Mutating a minibinder against a bacterial acetyltransferase

The target was a bacterial acetyltransferase, with this sequence: MQALAQFAPGATGVRVALHRWRGVRIGQRVFISTDVIVETAHPELVSIGDNVVLGVRSTIIAHFNDLTRQILGTRRYSVSIEDDVWIGPGAIILPGVTIGRGSVVTAGSVVSGSVPAMVVVQGNPARPIARCEVPLGSQSSATEFYRRLKPLRSSEEVTRA

The starting binder was: SDDDEEDEDEDLEQFEADMQQFLDEEFNEFKKENPDLNEEELERLKRVFQSIVEFEIDAYKNQ

Backbone model:
């Protein structure tokens, strides 16, 4: 099912339907780009909210390699992508992560820890670099997002922690 | 139909150029609104603008 969803014609509508059939929980108005990989082994461990965008070649992983699973004995690898989240091209979301509402993962970032709501994260490991005052999601304007983007300074991160 | 294929290639090049211009204009406005940012901070934030433009170009290519 993942392979069919990855290459299906008709853009996001067919891809979303195929992933729902596989067992991924997916909300309304979700945009899934070409070559997106949504957890191939345990689709039921992934939930995606409303108005989410998954950029080209982004990857959601809800399992670890065999060694980690065998050692830890845990099955809590679920990934939750909340409403209005925007996942940039080539980003990788690792097991056990919750990405809070309205947050943005920049292109190529690797998210290994959960992300609060309404922040922009970047890098490997992805870290907050700005706050959003409006979501970017599938229904939003990039211009409005840019105009309301509030950079985080290193001293501000310490103060707010 | 062959003309359509050539027009599609030229349309993509023009779309990419338009998106780069959009990025430059929006990022310049952002710098004006955030004059206290140093070069390292600006470079990190420019990648946010680039991420969105990259997404839009990818979406255009895959219509």
């Amino acid at each position: 099912m993942q392979a069919l969803a990855q290459f299906a014609p008709g853009a996001t509508g067919v891809r979303v339907a195929l992933h729902r059939w596989r067992g991924v929980r997916i909300g309304q108005r979700v945009f899934i780009s070409t070559d997106v990989i949504v957890e191939t082994a345990h689709p039921e461990l992934v939930s995606i909210g409303d108005n989410v965008v998954l950029g080209v070649r982004s990857t959601i992983i809800a399992h670890f390699n065999d060694l980690t699973r065998q050692i830890l004995g845990t099955r809590r690898y679920s990934v939750s992508i909340e409403d209005d989240v925007w996942i940039g091209p080539g980003a990788i979301i690792l097991p056990g992560v919750t990405i809070g509402r309205g947050s943005v993962v920049t292109a190529g970032s690797v998210v290994s820890g959960s992300v609060p709501a309404m922040v922009v994260v970047q890098g490997n490991p992805a870290r907050p670099i700005a706050r959003c005052e409006v979501p970017l999601g599938s229904q939003s304007s990039a211009t409005e997002f840019y105009r309301r983007l509030k950079p985080l300074r290193s001293s501000e991160e310490v103060t707010r922690a | 139909s062959d003309d359509d294929e050539e027009d599609e290639d030229e349309d993509l090049e023009q779309f990419e150029a338009d998106m780069q211009q959009f990025l430059d204009e929006e990022f310049n406005e952002f710098k004006k609104e955030n004059p206290d940012l140093n070069e390292e901070e600006l470079e990190r934030l420019k990648r946010v603008f680039q991420s969105i433009v990259e997404f839009e170009i990818d979406a255009y290519k895959n219509q």

Every structure and binding outcome described here was predicted by computation, and none was measured.

The first candidate was I52Y+F55N. In the binder's second helix, Ile52 lay against target Trp86, Leu136, Phe145 and Tyr146, while Phe55 covered target Phe31, Val53, Gly55, Trp86 and Pro89. Relative to the starting binder, this candidate was predicted to bind worse, so the start remained the working design. Tyr52 traded target Phe145 for Ala142. Asn55 hydrogen-bonded to the backbone of target Val56 but let go of Phe31, Val53 and Gly55. Reduced nonpolar packing was a plausible cause, though neither mutation was tested alone.

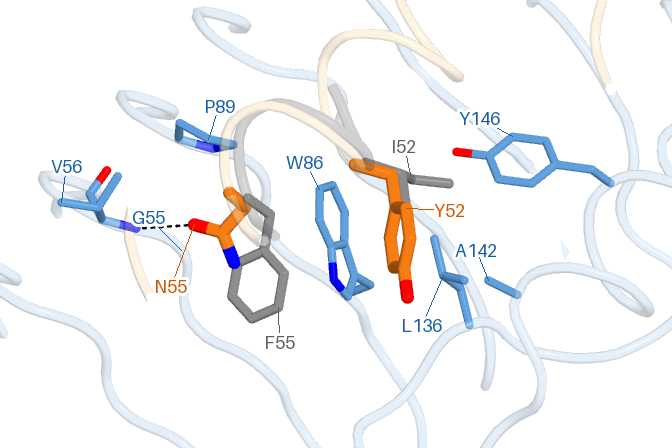
I52Y+F55N, with old side chains in gray, new ones in orange, and target residues including Trp86, Pro89 and Tyr146 in blue. In every panel, a dashed line is a polar contact in that particular model; the text follows the consensus of the predictions, so the two can differ.

V48E changed a second-helix valine that rested on target Thr106 and Val120. Against the target, this form was predicted to perform far worse than the working design, and it was dropped. No reliable bound arrangement emerged, so the new contacts were unknown. Burying a carboxylate where a small nonpolar group had fitted would probably have been costly.

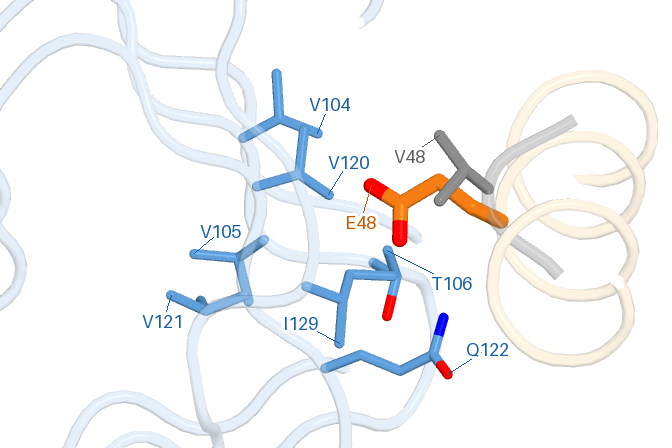
V48E laid onto the earlier design's pose, near target Thr106, Val120 and Gln122.

N62E altered the end of the second helix, where Asn62 touched target Thr34. According to the prediction, it made the binder better at holding the target, and this candidate became the working design. Glu62 formed a salt bridge with target Arg15 and hydrogen-bonded to the side chain and backbone of Thr34. The longer, charged side chain apparently suited a site with polar partners within reach.

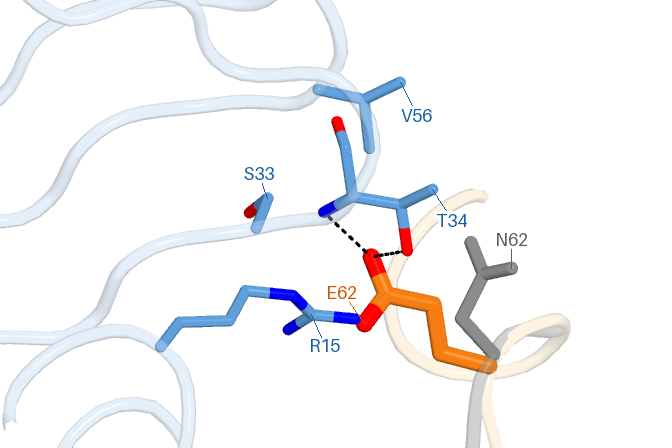
N62E beside target Arg15, Ser33 and Thr34.

In E26P+N34S, the mutations fell on first-helix Glu26, which hydrogen-bonded to target Thr143 and leaned on Tyr146, and on the binder's loop residue Asn34, which met target Pro151. The binder with both was a much weaker predicted hit than the working design and was set aside. It could not be placed on the target with confidence. Proline lacks a backbone amide hydrogen and may have disrupted the helix, but a contribution from Ser34 could not be excluded.

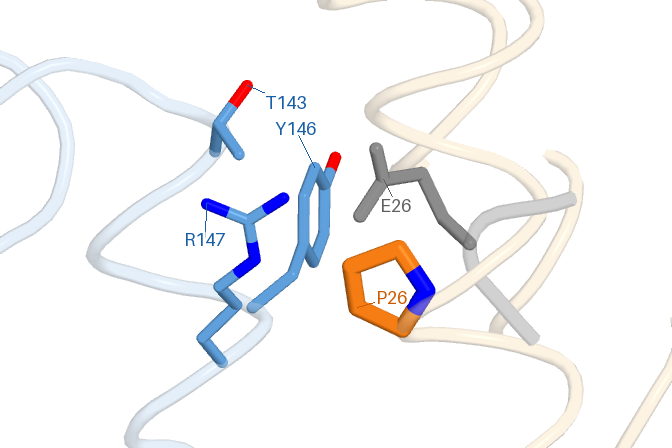
E26P with target Thr143, Tyr146 and Arg147.

R44V replaced a second-helix arginine whose backbone hydrogen-bonded to target Gln122. Relative to the working design, this candidate was expected to bind far worse, so Arg44 stayed. The modelled complex was too uncertain to interpret, and the old backbone contact did not explain the loss. Valine's lower preference for helices was one possible cause.

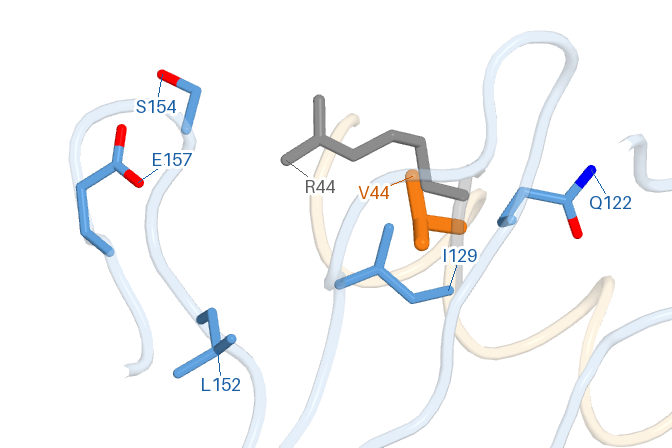
R44V near target Gln122, Ile129 and Leu152.

E54M+F55Y changed neighbors in the second helix: Glu54 touched target Pro89, and Phe55 occupied the patch around target Phe31 and Trp86. This form was computed to perform worse against the target than the working design and was not kept. Met54 reached target Ala107 as well as Pro89, while Tyr55 lost target Phe31. Elsewhere, binder Glu26 lost its hydrogen bond to target Thr143. The added hydroxyl may have suited the nonpolar patch poorly, although either mutation could have been responsible.

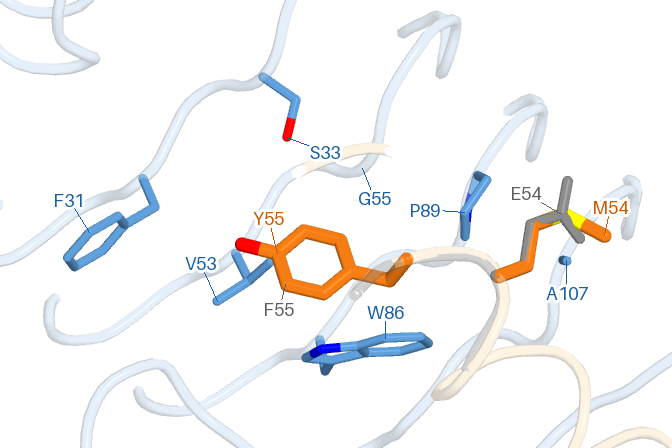
E54M+F55Y among target Phe31, Trp86, Pro89 and Ala107.

I52V shortened the binder side chain lying against target Trp86, Leu136, Phe145 and Tyr146. According to the prediction, it left the binder no better or worse at holding the target, and Ile52 was retained. Val52 touched only target Trp86 and Tyr146, suggesting that a smaller branched, nonpolar residue supplied enough packing.

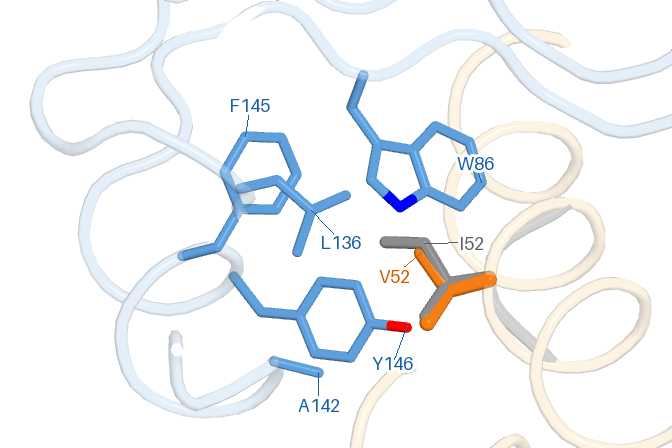
I52V with target Trp86, Leu136, Phe145 and Tyr146.

L45M+F49M placed methionines in the second helix, where Leu45 had contacted target Pro151 and Phe49 had contacted target Tyr146. The binder with this pair was a stronger predicted hit and became the working design, with N62E still in place. Met45 kept target Pro151, added Ala130 and Leu149, and hydrogen-bonded through its own backbone to Tyr146. Met49 stayed on that target tyrosine, which gained contact with binder Phe30 and Val48 while losing Phe22. Flexible nonpolar chains probably let the region settle more snugly, but the gain could be credited only to the pair.

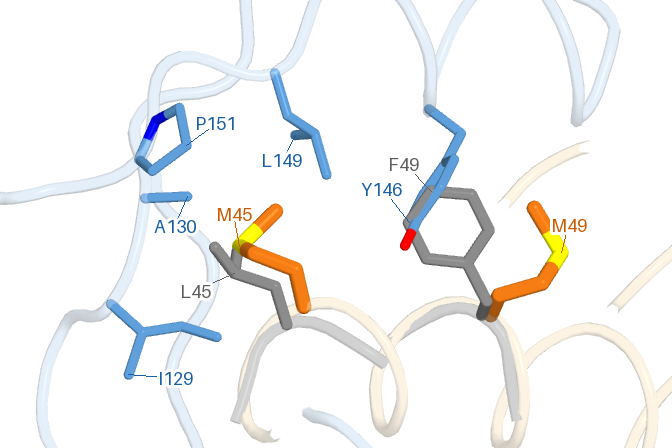
L45M+F49M beside target Ala130, Tyr146, Leu149 and Pro151.

E41D shortened Glu41, early in the second helix, which formed a salt bridge with target Arg153 and hydrogen bonds with Ser154. Against the target, this form was expected to perform on a par with the working design, which kept Glu41. Asp41 lost the salt bridge but still touched target Arg153 and bonded to the Ser154 backbone, while binder Arg44 gained a hydrogen bond to the backbone of target Leu152. These polar contacts seemed sufficient.

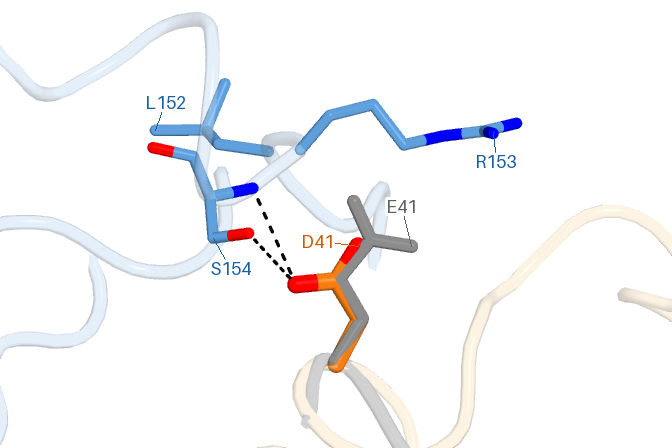
E41D with target Leu152, Arg153 and Ser154.

N34H enlarged a binder loop residue that by now only grazed target Pro151. According to the prediction, it made the binder neither better nor worse at holding the target, so the mutation was not adopted. His34 rested against target Pro151, while binder Leu37 lost contact with target Arg153. The changes may have offset each other.

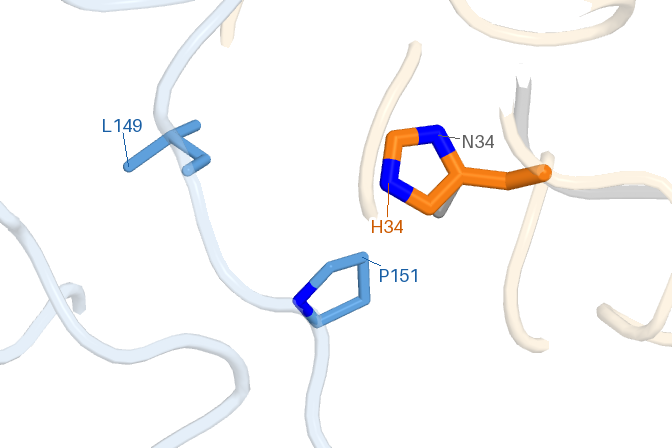
N34H near target Leu149 and Pro151.

S51Y+I52M altered the middle of the second helix. Ser51 nestled against target Trp86, Thr106 and Ala107, hydrogen-bonding to the Ala107 backbone, and Ile52 now touched target Trp86, Leu136, Ala142 and Phe145. This binder was modelled as a far weaker hit than the working design and was discarded. It yielded no trustworthy bound structure. Tyrosine may have been too bulky for the serine's niche, although its effect was not separated from that of Met52.

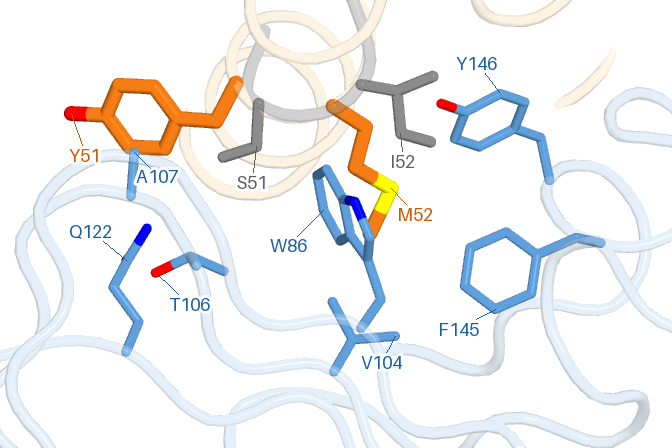
S51Y+I52M among target Trp86, Thr106, Ala107 and Phe145.

R47H replaced a second-helix arginine that lay against target Gln122. The binder with R47H was a comparable predicted hit to the working design, which stayed unchanged. His47 kept target Gln122, reached Thr106 and hydrogen-bonded to the Ala107 backbone. The contacts did not explain why these additions brought no clear benefit.

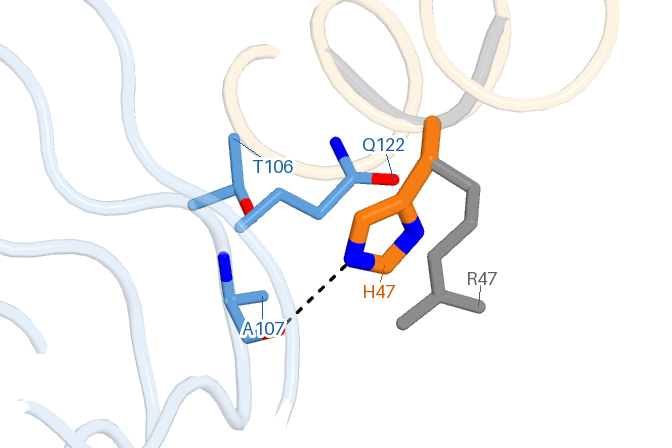
R47H with target Thr106, Ala107 and Gln122.

E41L put a nonpolar side chain where binder Glu41 engaged target Arg153 and Ser154. Relative to the working design, this candidate was predicted to bind much worse and was rejected. Leu41 merely brushed target Leu152, and the binder shifted, losing hydrogen bonds from Glu26 to target Thr143 and from Asp36 to target Arg153. Since aspartate had been tolerated without the salt bridge, the likely need was a polar group to anchor this end of the helix.

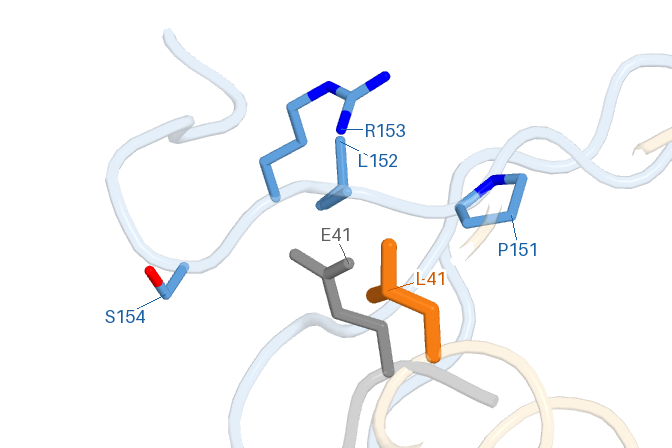
E41L beside target Leu152, Arg153 and Ser154.

F55H changed the binder ring covering target Phe31, Val53, Gly55, Trp86 and Pro89. Against the target, this form was predicted to perform about as well as the working design, and Phe55 stayed. His55 lost target Val53 and Gly55 but held Phe31, Trp86 and Pro89. A flat ring reaching target Phe31 may have been what mattered, as Asn55 and Tyr55 had both lacked that contact in their paired candidates.

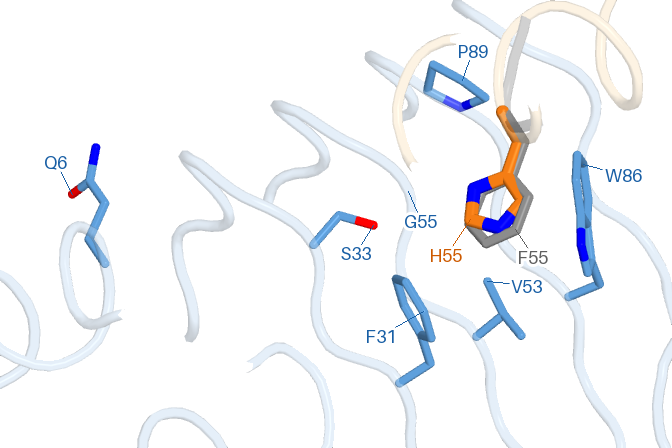
F55H among target Phe31, Val53, Trp86 and Pro89.

F55D exchanged the same binder ring, on the same target patch, for a short acid. According to the prediction, it made the binder far worse at holding the target, and it was not carried forward. No dependable placement was found. Aspartate probably both removed the ring's packing and brought a charge against a largely nonpolar surface.

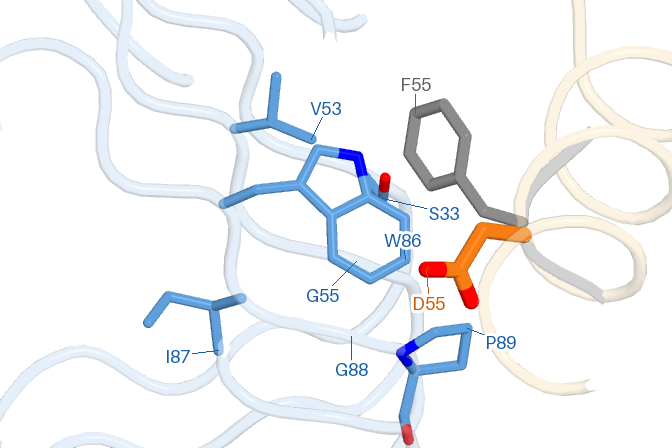
F55D laid onto the earlier design's pose, near target Val53, Trp86 and Pro89.

R47T put a short side chain where binder Arg47 met target Gln122. The resulting binder was a comparable predicted hit to the working design and did not replace it. Thr47 only skimmed target Gln122 and Ile129, and binder Arg44 lost its backbone hydrogen bond to target Gln122. Together with R47H, this suggested that position 47 contributed little.

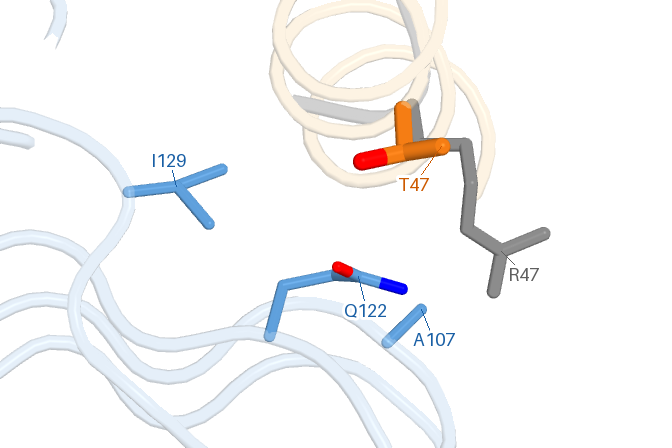
R47T near target Ala107, Gln122 and Ile129.

The best design overall carried L45M+F49M+N62E, had a confidently modelled interface, and was predicted to bind better than the start. Its sequence was: SDDDEEDEDEDLEQFEADMQQFLDEEFNEFKKENPDLNEEELERMKRVMQSIVEFEIDAYKEQ

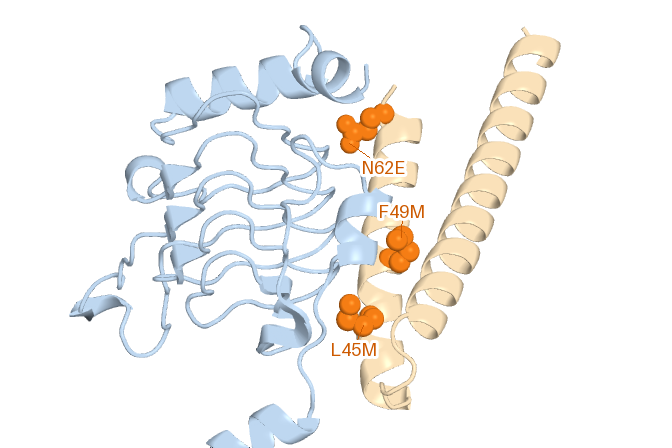
The whole final complex, with the target in pale blue, the binder in pale orange, and the L45M+F49M+N62E side chains as orange spheres.

The predictions favored a binder whose second helix had a largely nonpolar middle and a polar anchor at each end. The anchors were Glu62, facing target Arg15 and Thr34, and glutamate or aspartate at binder position 41, facing target Arg153 and Ser154. Between them, the favored binder residues were methionines at 45 and 49 together, valine at 48, probably a small residue such as serine at 51, isoleucine or valine at 52, and phenylalanine or histidine at 55. These covered the surface around target Trp86, Pro89, Tyr146 and Pro151, with support from binder Glu26 and Phe30 in the first helix. Binder position 47 tolerated histidine or threonine, and 34 tolerated histidine. The predictions strongly disfavored an acid at 48 or 55, leucine at 41, and valine in place of Arg44. On evidence from paired mutations only, they also argued against proline at 26 and tyrosine at 51, 52 or 55.